Q: The target is a HicA family toxin from a type II toxin-antitoxin system, and the binder is an antibody Fv.

Target: MRLTPVSRSDLIERLRVLGWQGPFPGRKHQHMAKGNIQLTIPNPHGGREIGVNLLQIILKEAGISRDEWLSRR

Starting design: VH: EVQLVQSGAEVKKPGASVKVSCKASGYTFTSYSIHWVRQAPGQGLEWIGGIIPNLEILVYRRKFQGRVTMTADTSTSTVYMELSSLRSEDTAVYYCARFDDNFGLDVWGQGTLVTVSS VL: DVQVTQSPSSLSASVGDRVTITCRSSQSLLDSDGKNLLSWYLHKPGKAPQLLIYEASNRASGVPDRFSGSGSGTDFTLTISSLQPEDFATYYCMQLQGAPRTFGQGTKVEIK

Folding the sequences together gives this model.
């Protein structure tokens, strides 16, 4: 199974399933946290989905594997 | 040739802020994140965080919450890291480095010494 | 956090010696593509760190053949087969499997 685009709300929900807390307020963007890490949450214009390329980058930066992301909840 | 060139050394008093720049060249700036690592005197390397240069995504170590911010200017291919409320233990050499999915931190800046003293 | 621990903390060696440094991770660094997300760096005072080994065993461009990396999962080794004068430095492993990114505490290789 390959990565697919997700809505901002689906991103947040799935991050919560993976143990992330938030979202919390920030200056320009909200943030989520897990353990000793903070991650900004993108806010795509016009309510657009977060595309696969941006999602891959988010997951890599957050240290979330593709298998973890694709696991059933 | 891929290069990261950092701004010069800074001397600051406790409570001040410092902003270190990191200018990238030789590659497509928006295709890689830039990470920051520091080394205090007599200590090892400590990862601070990283920024995706389109300025929407930061990942950073929680101990720096409220004190660190990172920004990027794509028109100049430059990343900035600002550390506020400086303490003596923030005295360190600060490095920027390019993050590559395959290599890790493959290209490093020359380092910027930040000294915090009264 | 994924912890990585190096051994030894320091060592003294002569030119021509074989040097072995180990790095242990608190969690497996093997990713879903079968790659070990572990890098080795060389760091000399006053210089930027230099990438030596990526994905546990691959030499970065321009790195001499005397440097090799091995291991998988949680146990990794950097070997210098015949130490040269320019190899006296501090060596760090770094894990890339998780966030935050974490370095080993370093291994200082000194001339005897």

How does this design sit on the toxin?

A: Every structure and effect described here comes from computational prediction, not measurement. Numbering is sequential along each chain; antibody residues are marked heavy or light, and the rest belong to the target.

Heavy Leu58 and heavy Tyr60 pair backbone to backbone with a target strand, at Thr40 and Gln38. On a target helix, Glu61 takes hydrogen bonds from heavy Ser33 and heavy His35, while CDR-H3 rests against Lys60. CDR-L3 covers Ile37 and Ala62.

Q: What does heavy p.Phe99Arg do?

A: This CDR-H3 phenylalanine lies against Lys60. Predicted affinity rises sharply, and the variant becomes the incumbent, the design on which further replacements are made. The arginine forms a salt bridge with Glu61, so pairing that acid with a positive charge probably explains the gain.

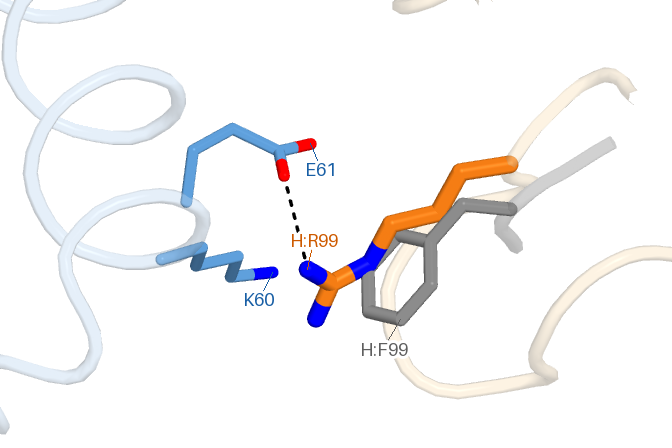
Heavy p.Phe99Arg is shown with the old side chain in gray, the new in orange, and target Lys60 and Glu61 in blue. These views use one predicted model apiece and draw its polar contacts as dashes; the discussion ignores those that don't recur across predictions.

Q: And heavy p.Ile57Ala?

A: The CDR-H2 isoleucine nestles among Pro42, Leu54 and Ile58. Its replacement is expected to reduce affinity greatly. Alanine only grazes Thr40 and seems too small to cover this hydrophobic patch, even though heavy Leu55 now reaches Ile58.

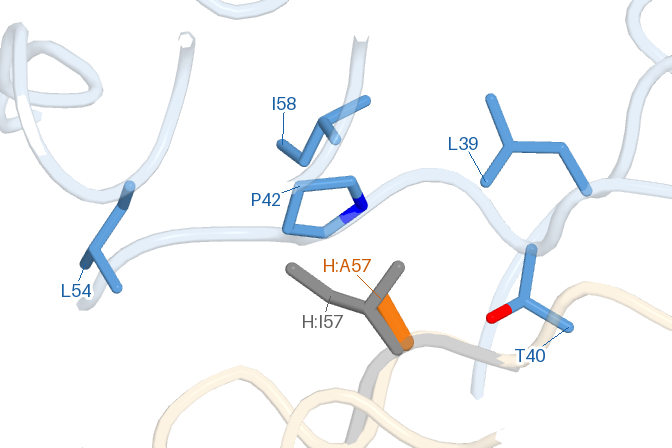
Heavy p.Ile57Ala is shown with target Thr40, Pro42, Leu54 and Ile58.

Q: What about heavy p.Arg99His / light p.Arg101Glu?

A: Heavy Arg99 pairs with Glu61, while light Arg101, in CDR-L3, touches Glu61 and hydrogen-bonds to its backbone and that of Lys60. Predicted affinity falls steeply. No reliable binding arrangement emerges. Removing two positive charges and adding a negative one near Glu61 may be responsible, but the two replacements cannot be judged separately.

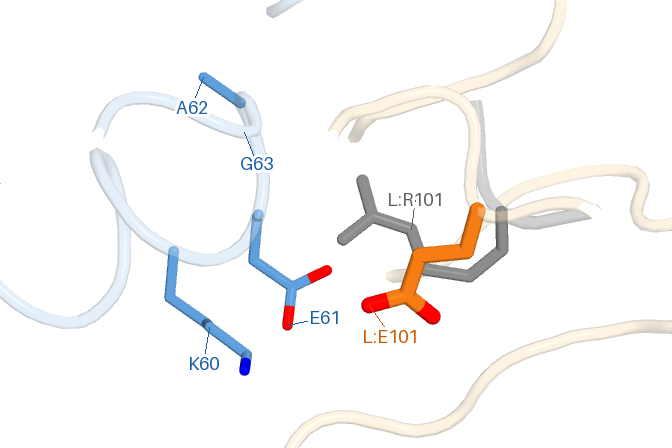
Light p.Arg101Glu is shown beside target Lys60 and Glu61.

Q: How does light p.Arg101Asn fare?

A: Here only the arginine holding the Lys60 and Glu61 backbone changes. The result is a large fall in predicted affinity. Asparagine finds no lasting contact, probably for lack of reach, and the salt bridge from heavy Glu56 to Lys28 also disappears.

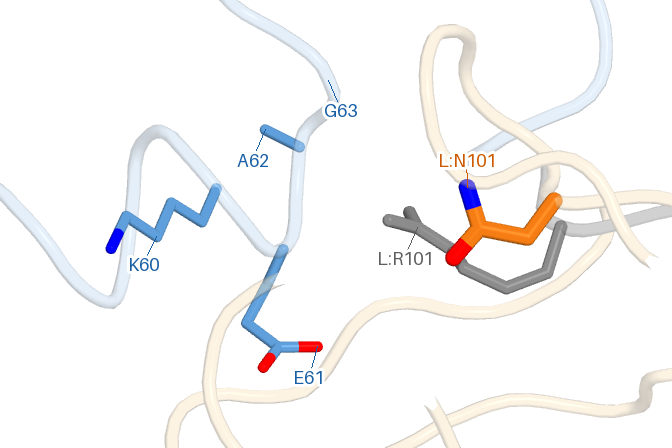
Light p.Arg101Asn appears with target Lys60 through Gly63.

Q: What happens with heavy p.Glu56Asp?

A: This CDR-H2 glutamate is the salt-bridge partner of Lys28. Predicted affinity falls. Aspartate merely brushes His29 and Thr40. It has the same charge but is one methylene shorter, which apparently leaves the lysine out of range.

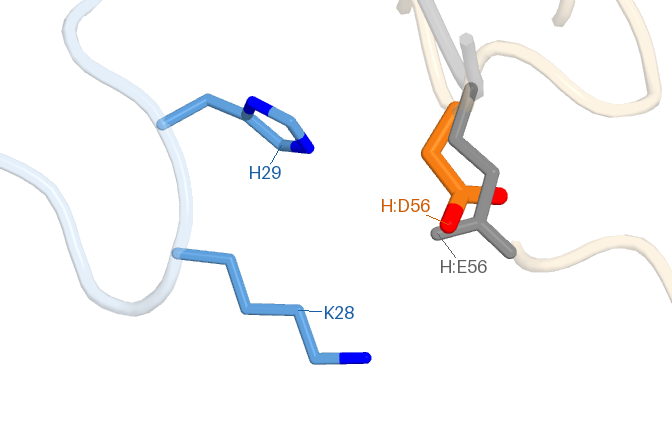
Heavy p.Glu56Asp is drawn with target Lys28 and His29.

Q: And heavy p.Arg99Phe / light p.Ala99Val?

A: The arginine bridges to Glu61, and the CDR-L3 alanine sits against Ile37 and Ala62. Together the replacements are expected to reduce affinity greatly. The modelled complex is too uncertain to give contacts. Undoing the earlier arginine gain probably contributes, leaving valine's own effect unknown.

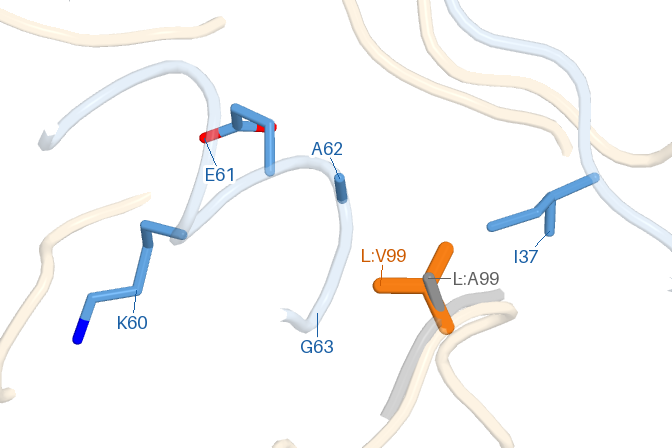
Light p.Ala99Val is shown near target Ile37 and Ala62.

Q: What does light p.Asp33Trp do?

A: In CDR-L1, this aspartate forms a salt bridge with Arg66. Predicted affinity drops far below the incumbent's. The antibody cannot be placed with confidence, so lost charge pairing and tryptophan's bulk are only possible causes.

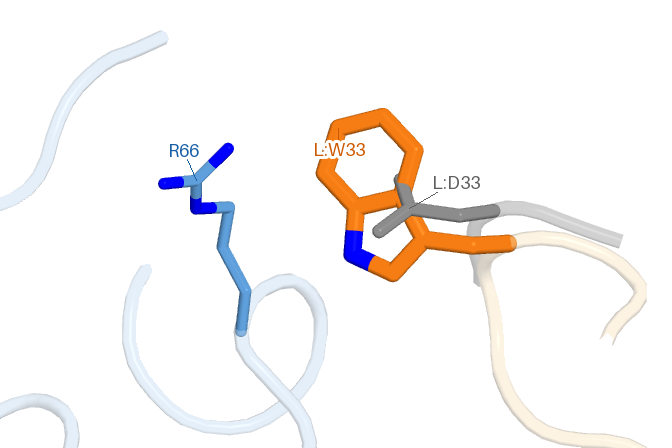
Light p.Asp33Trp appears beside target Arg66.

Q: How about light p.Arg101Tyr?

A: The arginine lies on Glu61 and bonds to the backbone there and at Lys60. Tyrosine is expected to reduce affinity severely. There is no dependable structure to inspect, though a neutral ring plausibly cannot reproduce arginine's charge and hydrogen bonding.

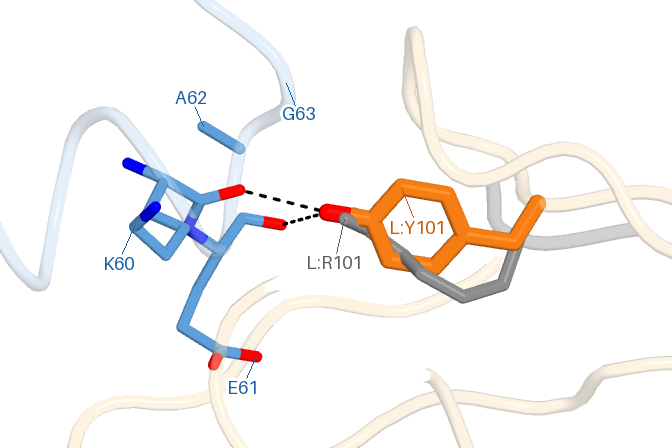
Light p.Arg101Tyr is drawn with target Lys60 through Gly63.

Q: What about heavy p.Leu55Tyr / p.Leu58Met?

A: Both are in CDR-H2. Heavy Leu55 only skims His29, Pro42, Pro44 and Leu54, while heavy Leu58 bonds to Thr40 through its backbone. Predicted affinity rises, making this variant the incumbent. Tyrosine settles against Leu54, and methionine keeps the backbone bonds. Fuller packing by the ring is a plausible reason, although neither replacement is seen alone.

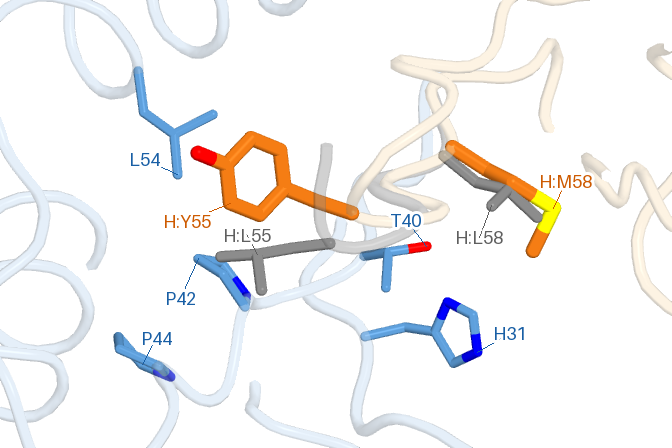
Heavy p.Leu55Tyr / p.Leu58Met is shown with target His31, Thr40, Pro42, Pro44 and Leu54.

Q: And heavy p.Val59Ser?

A: This CDR-H2 valine contacts Ile37 and Glu61. Predicted affinity falls sharply. Serine makes only glancing contact with those two, Gln38 and Leu39, and heavy Ile52 loses Ile58. A small polar group probably leaves this space underfilled.

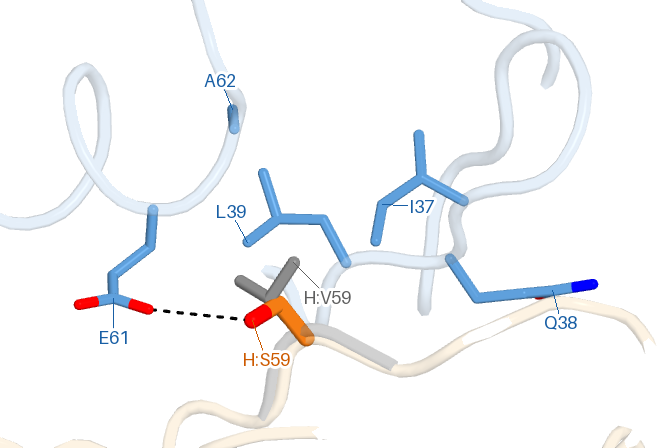
Heavy p.Val59Ser appears among target Ile37, Gln38, Leu39 and Glu61.

Q: How does heavy p.Met58Leu / light p.Arg101Phe fare?

A: The methionine's backbone bonds to Thr40, and the arginine touches Glu61 and bonds to its backbone. The pair is expected to reduce affinity. Leucine preserves the Thr40 bonds, while phenylalanine rests on Glu61 without a hydrogen bond. Heavy Arg99 and heavy Asn102 pick up contacts with Lys60. Losing the arginine is the likelier cause, given the other variants there, but leucine may contribute.

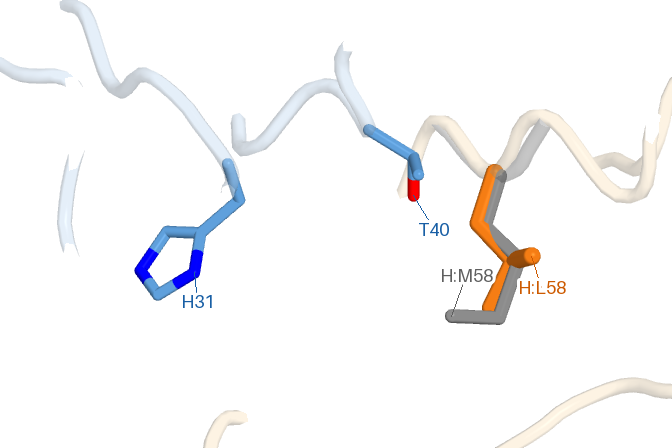
Heavy p.Met58Leu is drawn with target His31 and Thr40.

Q: What does heavy p.Arg99Phe do by itself?

A: The incumbent's arginine holds the salt bridge to Glu61. With phenylalanine restored, predicted affinity falls. The ring returns to Lys60, heavy Asp101 loses its salt bridge to that lysine, and light Arg101 loses its bond to the Glu61 backbone. This suggests that heavy Arg99 supports a wider polar network.

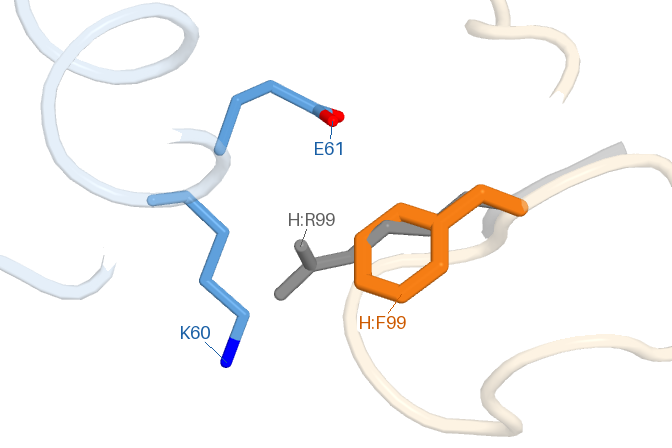
Heavy p.Arg99Phe is shown beside target Lys60 and Glu61.

Q: And heavy p.Ser33Thr?

A: This CDR-H1 serine hydrogen-bonds to Glu61. The replacement is expected to enhance affinity and is carried forward in a new incumbent. Threonine keeps the bond and also presses against Glu61, which heavy Ile52 no longer does. Its extra methyl group probably gives a closer fit.

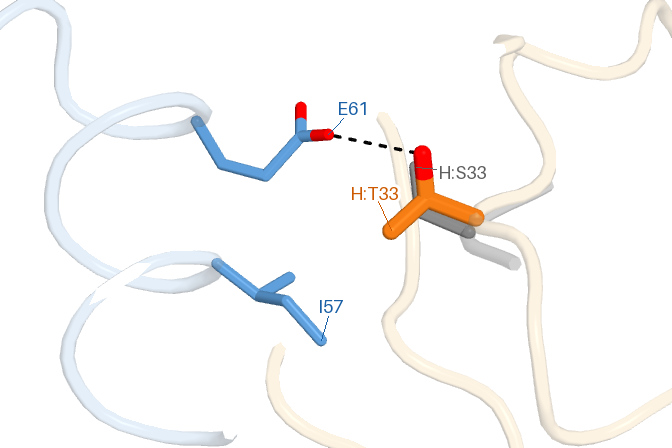
Heavy p.Ser33Thr appears with target Ile57 and Glu61.

Q: What happens with heavy p.Thr33Ser / light p.Asp33Asn?

A: The threonine bonds to and lies against Glu61, and the aspartate pairs with Arg66. Predicted affinity falls. Serine retains just the hydrogen bond, and neutral asparagine has no stable partner. Both losses may matter, since the reversion undoes a predicted gain and the amide cannot form a salt bridge.

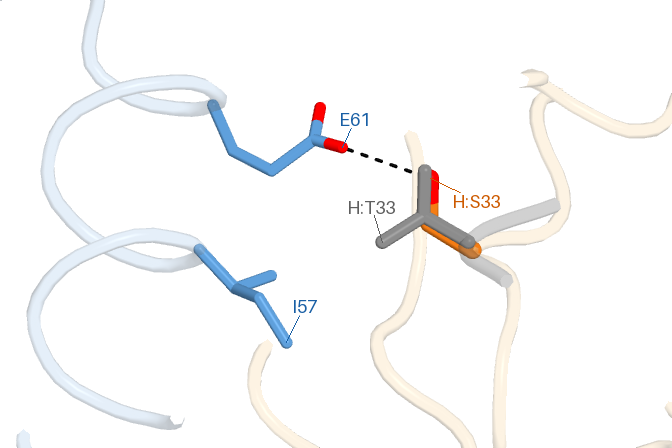
Heavy p.Thr33Ser is drawn with target Ile57 and Glu61.

Q: How about heavy p.Tyr55Met / p.Ile57His?

A: The tyrosine touches Leu54, and the isoleucine spans Thr40, Pro42, Leu54 and Ile58. A large loss of affinity is predicted. Methionine still meets Leu54, but histidine keeps only Pro42. Poor coverage of the hydrophobic patch would fit the earlier alanine result, though methionine's share is unresolved.

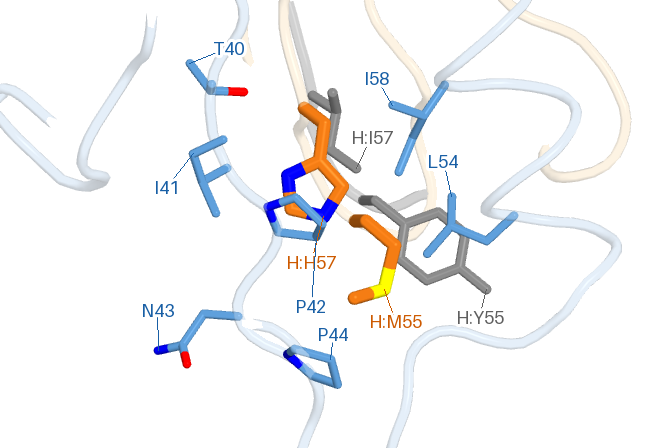
Heavy p.Tyr55Met / p.Ile57His is shown with target Thr40, Pro42, Leu54 and Ile58.

Q: What does light p.Ala99Ser do?

A: The alanine contacts Ile37 and Ala62. Predicted affinity is essentially unchanged, and the incumbent stays. Serine keeps both contacts and adds a hydrogen bond to the Glu61 backbone, which perhaps only repays the cost of stripping water from its hydroxyl.

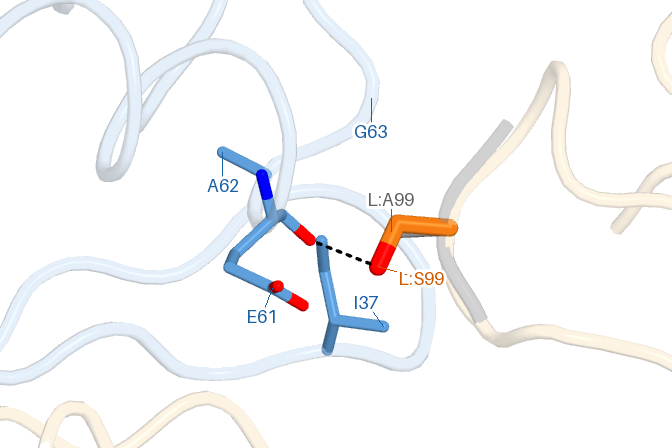
Light p.Ala99Ser appears near target Ile37, Glu61 and Ala62.

Q: And light p.Pro100Ile?

A: This CDR-L3 proline rests on Ile37. Isoleucine is expected to reduce affinity. It touches both Asn36 and Ile37, and heavy Phe103 gains contact with Lys60, but heavy Tyr60 loses a hydrogen bond to Gln38. The local contacts do not explain the fall; proline's rigidity may help shape the loop.

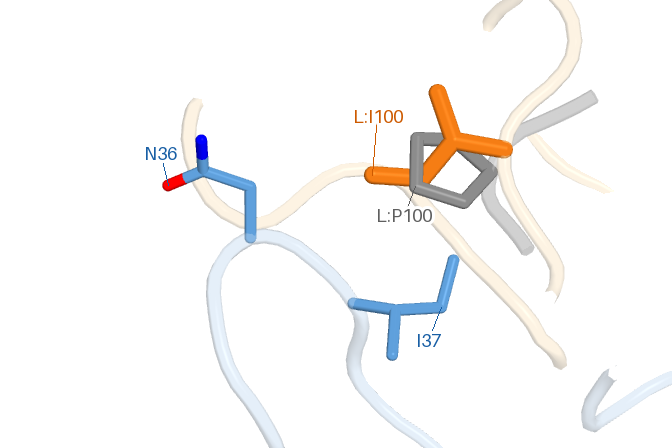
Light p.Pro100Ile is drawn with target Asn36 and Ile37.

Q: Which design comes out best overall?

A: It is the one carrying heavy p.Ser33Thr / p.Leu55Tyr / p.Leu58Met / p.Phe99Arg, with the light chain unchanged. Its predicted affinity is far above the starting design's, and its interface is modelled with confidence.

Final design: VH: EVQLVQSGAEVKKPGASVKVSCKASGYTFTSYTIHWVRQAPGQGLEWIGGIIPNYEIMVYRRKFQGRVTMTADTSTSTVYMELSSLRSEDTAVYYCARRDDNFGLDVWGQGTLVTVSS VL: DVQVTQSPSSLSASVGDRVTITCRSSQSLLDSDGKNLLSWYLHKPGKAPQLLIYEASNRASGVPDRFSGSGSGTDFTLTISSLQPEDFATYYCMQLQGAPRTFGQGTKVEIK

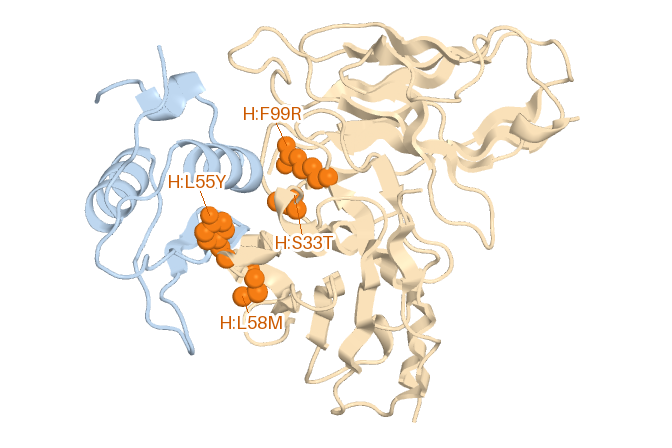
The whole final complex is shown with the target in pale blue, the binder in pale orange, and side chains that differ from the start as orange spheres.

Q: What does this target want from a binder?

A: The predictions favor surrounding Glu61 with positive charge and hydrogen-bond donors: heavy Arg99, light Arg101 and heavy Thr33, alongside heavy His35. They also favor hydrophobic cover, with heavy Ile57 over Pro42, Leu54 and Ile58, and with heavy Val59 and light Pro100 on Ile37. Heavy Tyr55 and heavy Met58 are favored as a pair, and light position 99 accepts alanine or serine.

Backbone pairing with Gln38 and Thr40 is present in both the starting and final designs. At the edges, the predictions prefer acids that reach their partners: heavy Glu56 for Lys28 and, less certainly, light Asp33 for Arg66. They argue against replacing either arginine at Glu61, shortening heavy Glu56, or putting small or polar side chains at heavy positions 57 and 59.